# A minibinder against Luteibacter ComJ

The starting design was a 63-residue helical minibinder that lay with its first two helices, and the loop between them, against competence protein J (ComJ) from Luteibacter. Nothing here was measured in a lab: all structures and outcomes were computed.

Target sequence (possibly one domain of the protein): MREIFSIDVSHRQLAVFSPDLENPFNVWTDEAFRVGYSWRPESCSFASDEDGAHQVDVIVDDAFPEPAQDAVRSIEVLLDISSIAELEVASISESRVLPLRAGRYRVRSEYIPAATVALPRFVLALAPLLKPAH

Starting binder sequence: MLTDEEKIKIILQLIDLIDKLRKRGYSDKDIENAANFYILRQSPDEEDKEFFRKVVEEILLNN

A model of the two together, with the target as the first chain:
Amino acid sequence: MREIFSIDVSHRQLAVFSPDLENPFNVWTDEAFRVGYSWRPESCSFASDEDGAHQVDVIVDDAFPEPAQDAVRSIEVLLDISSIAELEVASISESRVLPLRAGRYRVRSEYIPAATVALPRFVLALAPLLKPAH
Amino acid sequence: MLTDEEKIKIILQLIDLIDKLRKRGYSDKDIENAANFYILRQSPDEEDKEFFRKVVEEILLNN
Repeated sequence: MREIFSIDVSHRQLAVFSPDLENPFNVWTDEAFRVGYSWRPESCSFASDEDGAHQVDVIVDDAFPEPAQDAVRSIEVLLDISSIAELEVASISESRVLPLRAGRYRVRSEYIPAATVALPRFVLALAPLLKPAH
Repeated sequence: MLTDEEKIKIILQLIDLIDKLRKRGYSDKDIENAANFYILRQSPDEEDKEFFRKVVEEILLNN
């Protein structure tokens, strides 16, 4: 699966979680701020370098795609998708909900700064930690 | 060190953050967590950070 969409990122945060998660926005410690993400098994928030419209590219496959050459940050975490089988990608202002099979995923978040004619981007690669059975 | 003008700008941004999350139905816990990220970005000074955390608490208490 590959989904490309735009999200208005306000207050420089983008989060990923299942929509049924209670209190999906994570605590930001000084350490989390320093490394640019705040994580727990059910929810991860990522810092952006600016506010405003960002392109978000969500790629779900058995393996990560080639890394983006112009990414200035690359963060890998594990993320649990609940039994409702949905992924929410949310800023403070808005969100997008996508279908995603329940389970544990390796997630790679890459941040690509704006270019002259290109929005800043998040590339979110998700790969199941365990391959599906036959 | 933040000036009074800079503090006012930050407070207005915190009000905007709170309003947006409340309109989307998020809890005060979520709002405090998201606001703390914004506060950490504004100043390394612990007095400034504590000031803004108390401002957020006051806004949430008063609706």

The binder met mostly loops on the target. From helix 1, Q13, D16 and L17 gathered around target H11, while K20, L21 and R24 reached the target's 91–95 stretch. Binder Y26 and S27, in the connecting loop, met target N23, P24 and F25. Helix 2 ran along target residues 23–28 and brought F37, L40 and R41 to a patch formed by target R12, W28 and F33.

Each variant made one replacement in the reference, meaning the best design up to that point.

## L17F

L17F was classed as strongly affinity-reducing in the prediction. In the reference, this helix 1 leucine rested against target H11. With phenylalanine, no reliable complex was obtained, so there were no new contacts to inspect. An aromatic ring can stack with histidine, but this site may have lacked room for one.

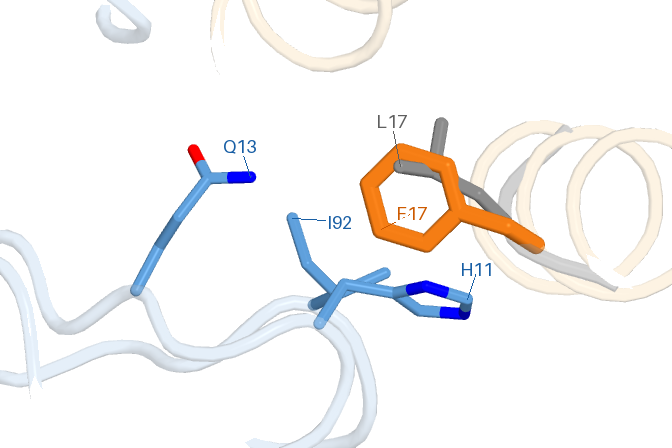
L17F laid onto the reference pose near target H11, Q13 and I92, with the old side chain in gray, the new one in orange and target residues in blue. Throughout, dashed lines are the polar contacts of just the one model drawn; the description keeps to bonds found in a majority of the models.

## L40M

With L40M in the binder, affinity was predicted to rise sharply, and this variant became the reference. Both leucine and methionine at this helix 2 position packed against target W28 and F33. Methionine is longer, unbranched and more flexible, and its sulfur interacts well with aromatic rings, so it plausibly fitted the pair more closely.

Elsewhere, binder Q13 took over from D16 in hydrogen bonding to target H11, and binder E46 no longer sat close to the like-charged target D30. These shifts may also have contributed.

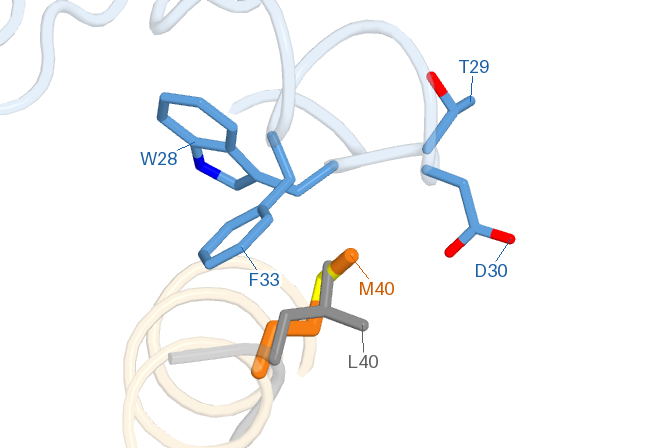
L40M beside target W28, T29, D30 and F33.

## F37V

F37V greatly weakened predicted binding. The helix 2 phenylalanine had reached target R12, Q13, W28, F33 and A47, and with valine the binder could not be placed with confidence. Valine is hydrophobic too, but it was probably too short to span this site, and its branching near the backbone suits a helix poorly.

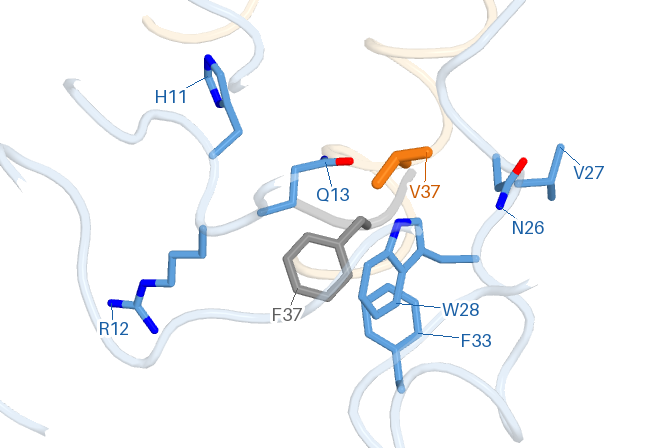
F37V among target residues including R12, Q13, W28 and F33.

## F37Y

The prediction put F37Y in the affinity-enhancing class, and it joined M40 in the reference. Tyrosine kept the ring and the same target partners: R12, Q13, W28, F33 and A47. Its hydroxyl may have suited a site that mixes polar and aromatic groups, but no new hydrogen bond appeared, and the contacts alone did not explain the gain.

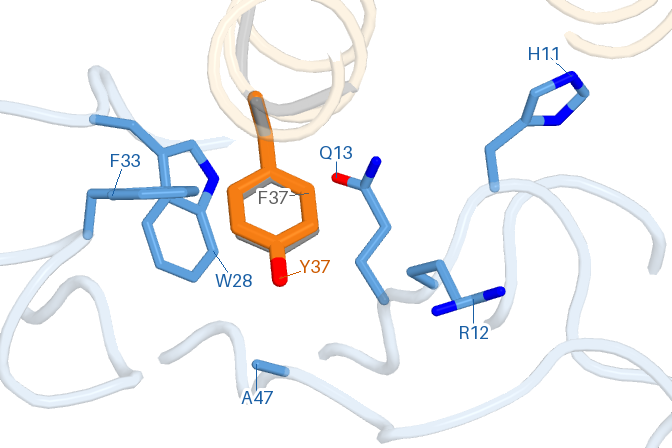
F37Y among target H11, R12, Q13, W28, F33 and A47.

## A34S

When the binder carried A34S, its expected affinity fell steeply. The alanine, in helix 2, hydrogen bonded through its backbone to target Q13. Serine could in principle do the same, yet the variant had no dependable binding pose. Where a backbone comes this close to the target, even an added hydroxyl may be hard to accommodate, and serine also supports a helix less well.

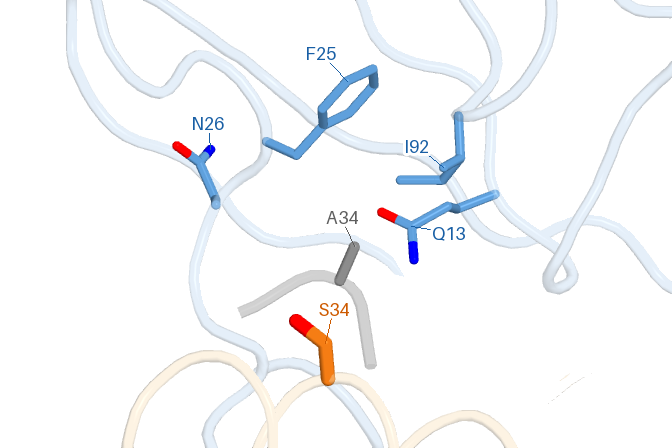
A34S near target Q13, F25, N26 and I92.

## R24Y

R24Y was predicted to weaken binding severely. In the reference, this helix 1 arginine hydrogen bonded to the backbone of target S91, I92 and E94, bonded to S95 as well, and lay against S93 and E94. The tyrosine variant gave no credible pose. Arginine's charged tip donates hydrogen bonds in several directions, which a stiff ring with one hydroxyl probably could not replace.

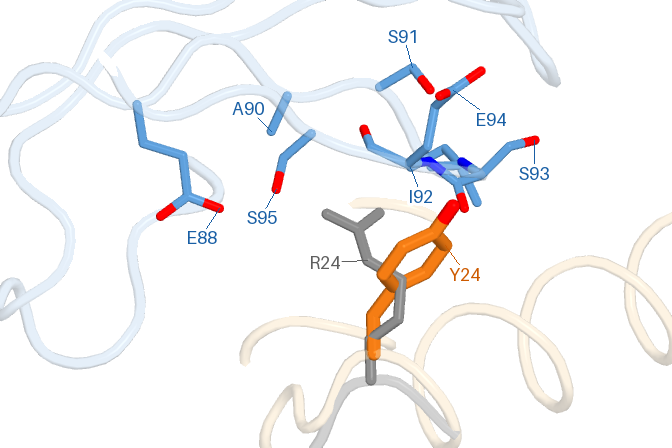
R24Y laid onto the reference pose beside target E88 and residues A90 to S95.

## Y26R

Y26R came out as roughly affinity-neutral in the prediction and was not carried forward. The binder's loop tyrosine had covered target P24 and F25. Arginine kept the F25 contact, gave up P24 and formed a salt bridge with target E88. Meanwhile, binder K20 lost its hydrogen bond to target S93, and binder R24 lost those to the S91 and I92 backbone. Gains and losses may have cancelled.

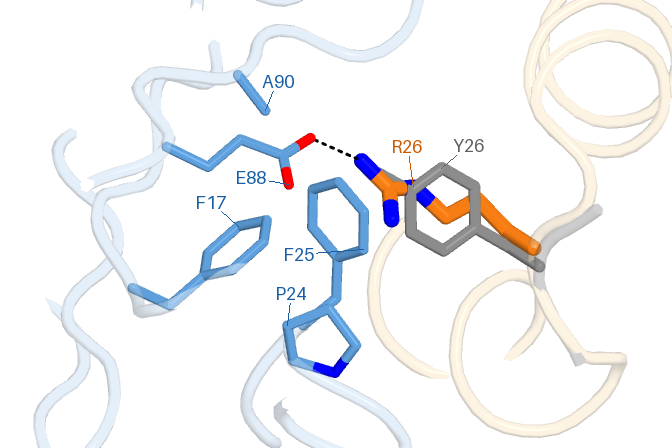
Y26R near target F17, P24, F25, E88 and A90.

## A34P

With A34P, affinity for the target was expected to drop sharply. Proline kept alanine's backbone hydrogen bond to target Q13 and added contact with target F25. Nearby, binder S27 lost its bond to target N23, and binder R24 traded contacts with target S93 and E94 for a salt bridge to E88. Proline lacks the amide hydrogen that a helix needs and may have distorted helix 2. Together with serine, it suggested that this position needed a small residue that favors a helix.

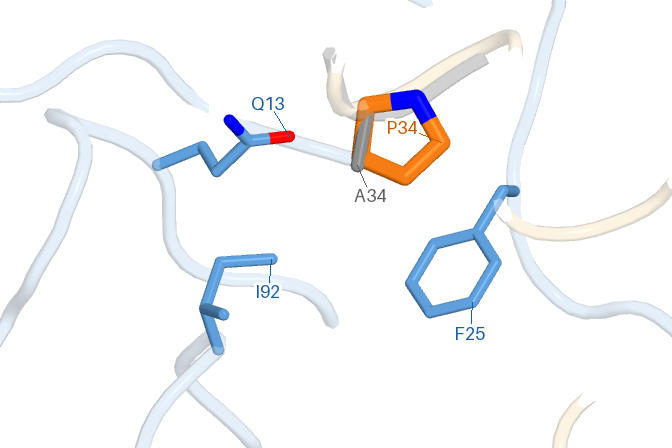
A34P near target Q13, F25 and I92.

## N33F

N33F greatly reduced modelled binding. Binder N33, in helix 2, had hydrogen bonded to the backbone of target F25 while touching N26 and V27. Phenylalanine lay against all three but had no side-chain group able to make that bond. Leaving the target backbone without its polar partner probably cost more than the ring contributed.

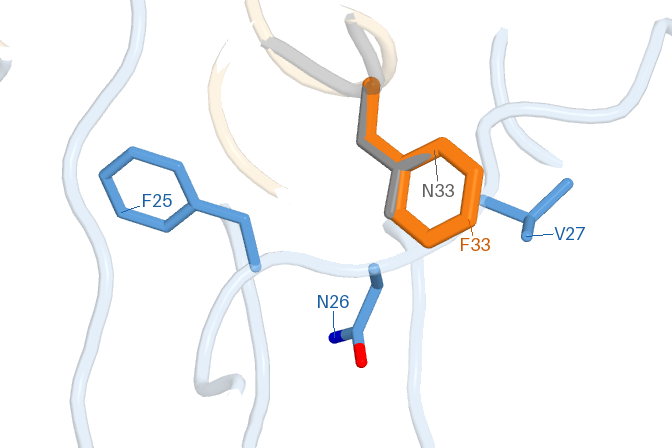
Binder N33F beside target F25, N26 and V27.

## N33Q

N33Q was likewise classed as strongly affinity-reducing in the prediction. Glutamine carries asparagine's amide one carbon farther out. It touched target F25, N26 and V27 but missed the hydrogen bond to the F25 backbone, and binder Q13 also lost its bonds to target H11. Both replacements at position 33 removed the same F25 bond, which suggested that an amide was needed at exactly asparagine's reach.

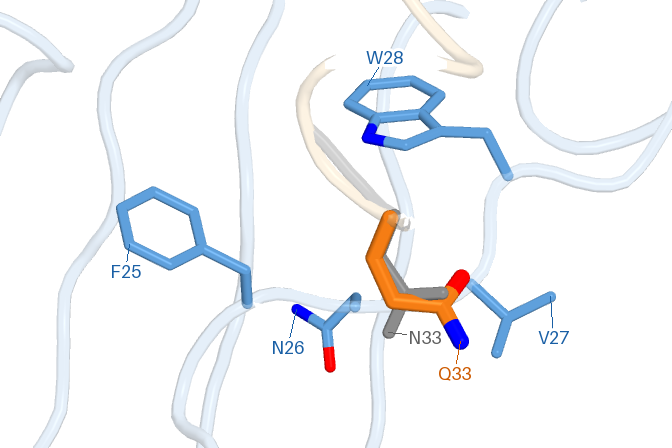
Binder N33Q beside target F25, N26, V27 and W28.

## D30N

For a binder carrying D30N, affinity was predicted to fall. The binder's aspartate, early in helix 2, had lain against target N23 and F25 and hydrogen bonded to the F25 backbone. Asparagine kept all of this and added a bond to the N23 backbone, while binder R24 shifted from target S93 and E94 toward E88. The local contacts did not account for the decline. Possibly the charge mattered, since a carboxylate accepts hydrogen bonds more strongly than an amide.

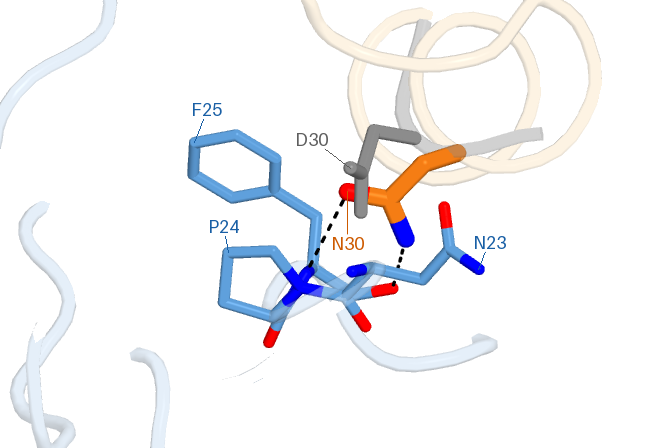
Binder D30N beside target N23, P24 and F25.

## Y37G

Y37G weakened predicted binding by a wide margin. Where tyrosine had filled the space among target R12, Q13, W28, F33 and A47, glycine only grazed Q13 and W28. A new hydrogen bond from binder N36 to the target W28 backbone did not compensate. Glycine probably left a hollow and loosened the helix, and like valine it pointed to a need for a large ring here.

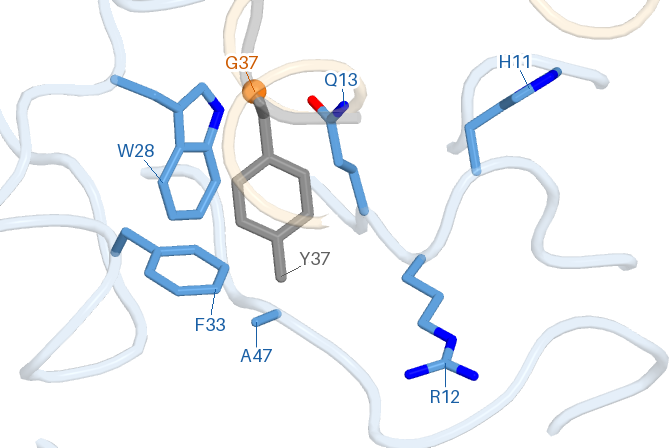
Y37G among target H11, R12, Q13, W28, F33 and A47.

## M40L

M40L, which restored the starting leucine in a binder that now had Y37, was classed as affinity-reducing in the prediction. Leucine touched target W28 and F33, as methionine had. Binder N36 gained a bond to the target W28 backbone, and binder R24 lost one to the E94 backbone. Methionine was thus favored with either ring at position 37, probably for its fit, since its partners were the same as leucine's.

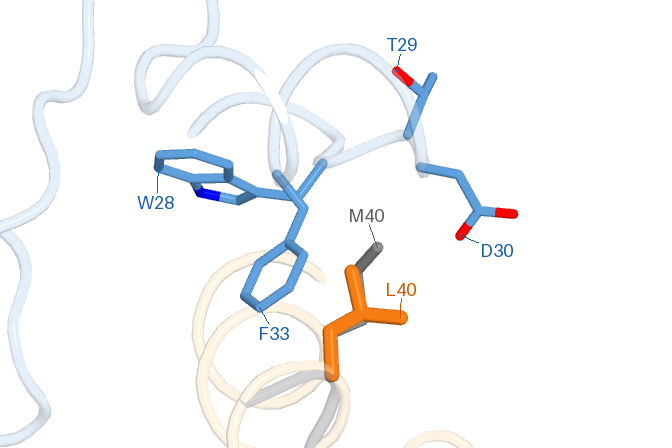
M40L beside target W28, T29, D30 and F33.

## Y26E

With Y26E in the binder's loop, expected affinity dropped heavily. Tyrosine had packed against target P24 and F25, and the glutamate variant yielded no trustworthy complex. Arginine had been tolerated here and had reached target E88, so losing the ring was unlikely to be the whole cause. Glutamate probably covered F25 poorly and brought a negative charge too near E88.

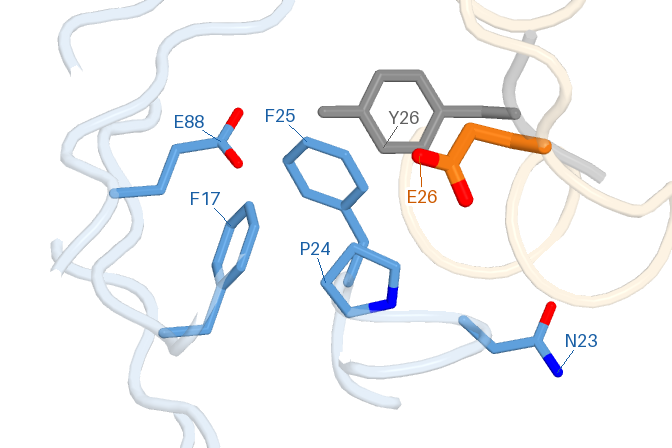
Y26E near target F17, N23, P24, F25 and E88.

## L17S

L17S was predicted to weaken binding greatly. Leucine had rested on target H11, and with serine no convincing pose emerged. A small polar side chain may have left that contact unfilled and destabilized helix 1. With phenylalanine also disfavored, the position appeared to need a medium-sized hydrophobic residue.

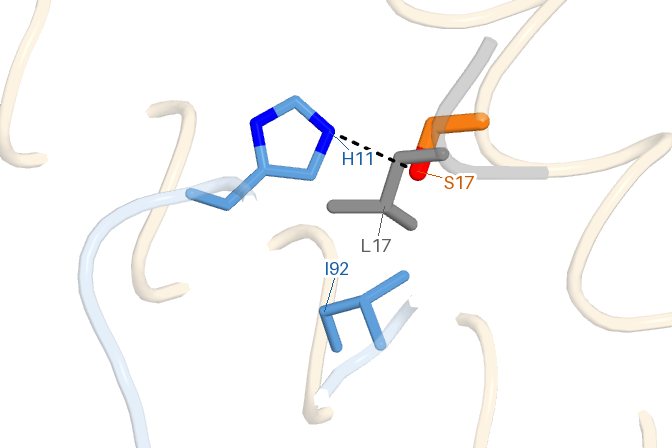
L17S near target H11 and I92.

## D30M

D30M fell into the strongly affinity-reducing class in the prediction. Methionine lay against target N23, P24 and F25 but could not make aspartate's hydrogen bond to the F25 backbone. Binder S27 also lost its bond to target N23, and binder R24 exchanged its bond to the E94 backbone for a salt bridge with E88. Asparagine had kept the F25 bond and cost less, which suggested that both the bond and the charge counted here.

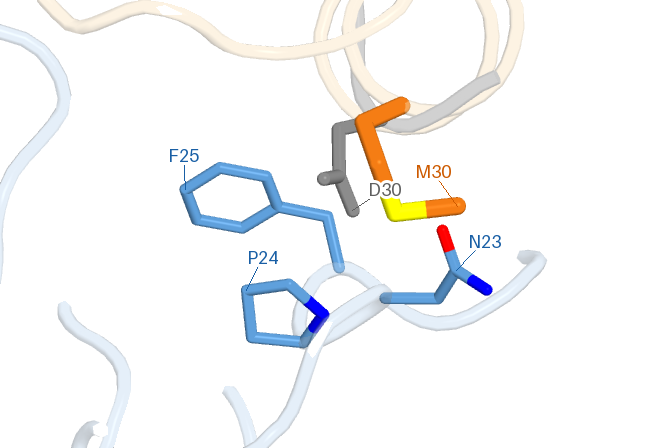
Binder D30M beside target N23, P24 and F25.

## R41V

With R41V, affinity was predicted to rise, and the variant became the reference. The helix 2 arginine had touched target R12 and F33, placing its positive charge close to that of R12. Valine gave up F33 but kept the R12 contact without the charge, and binder Y38 also came to rest against R12. Relief of repulsion was the likeliest explanation, though no other residue was tried at this position.

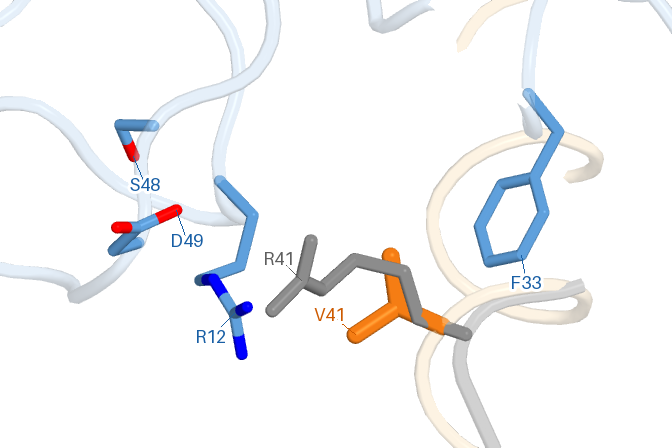
R41V near target R12, F33, S48 and D49.

## The final design

The best design overall carried F37Y/L40M/R41V, all in helix 2. Its interface was modelled with confidence, and it was predicted to bind far better than the starting design.

Final binder sequence: MLTDEEKIKIILQLIDLIDKLRKRGYSDKDIENAANYYIMVQSPDEEDKEFFRKVVEEILLNN

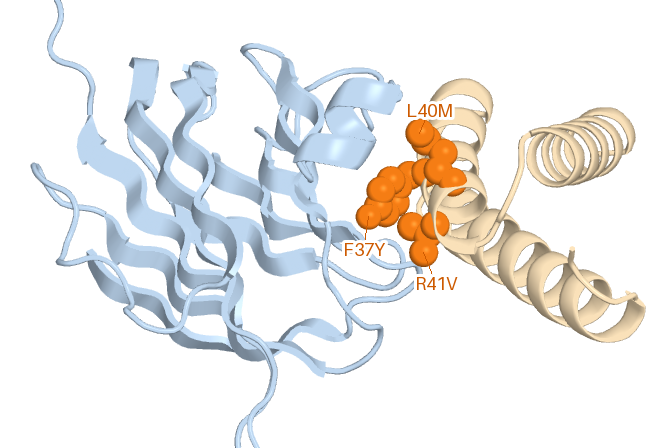
The whole final complex, with the target in pale blue, the binder in pale orange and the side chains that differ from the start as orange spheres.

## What the predictions favored against ComJ

At the patch formed by target R12, W28 and F33, the predictions favored a large ring at binder position 37, with tyrosine ahead of phenylalanine and small residues far behind. They preferred methionine to leucine at 40, and uncharged valine to arginine at 41, beside target R12.

Along the target's exposed loop backbone, they favored keeping the binder's polar side chains: D30 and N33 for target F25, and R24 for the 91–95 stretch. Hydrophobic or aromatic replacements did badly at all three positions, and even the close relatives tried at 30 and 33 fell short.

Elsewhere on the binder, they favored leucine at 17 over a ring or a small polar residue, and alanine at 34 over serine or proline. Position 26 accepted tyrosine or arginine against target F25, but a negative charge there, near target E88, appeared best avoided.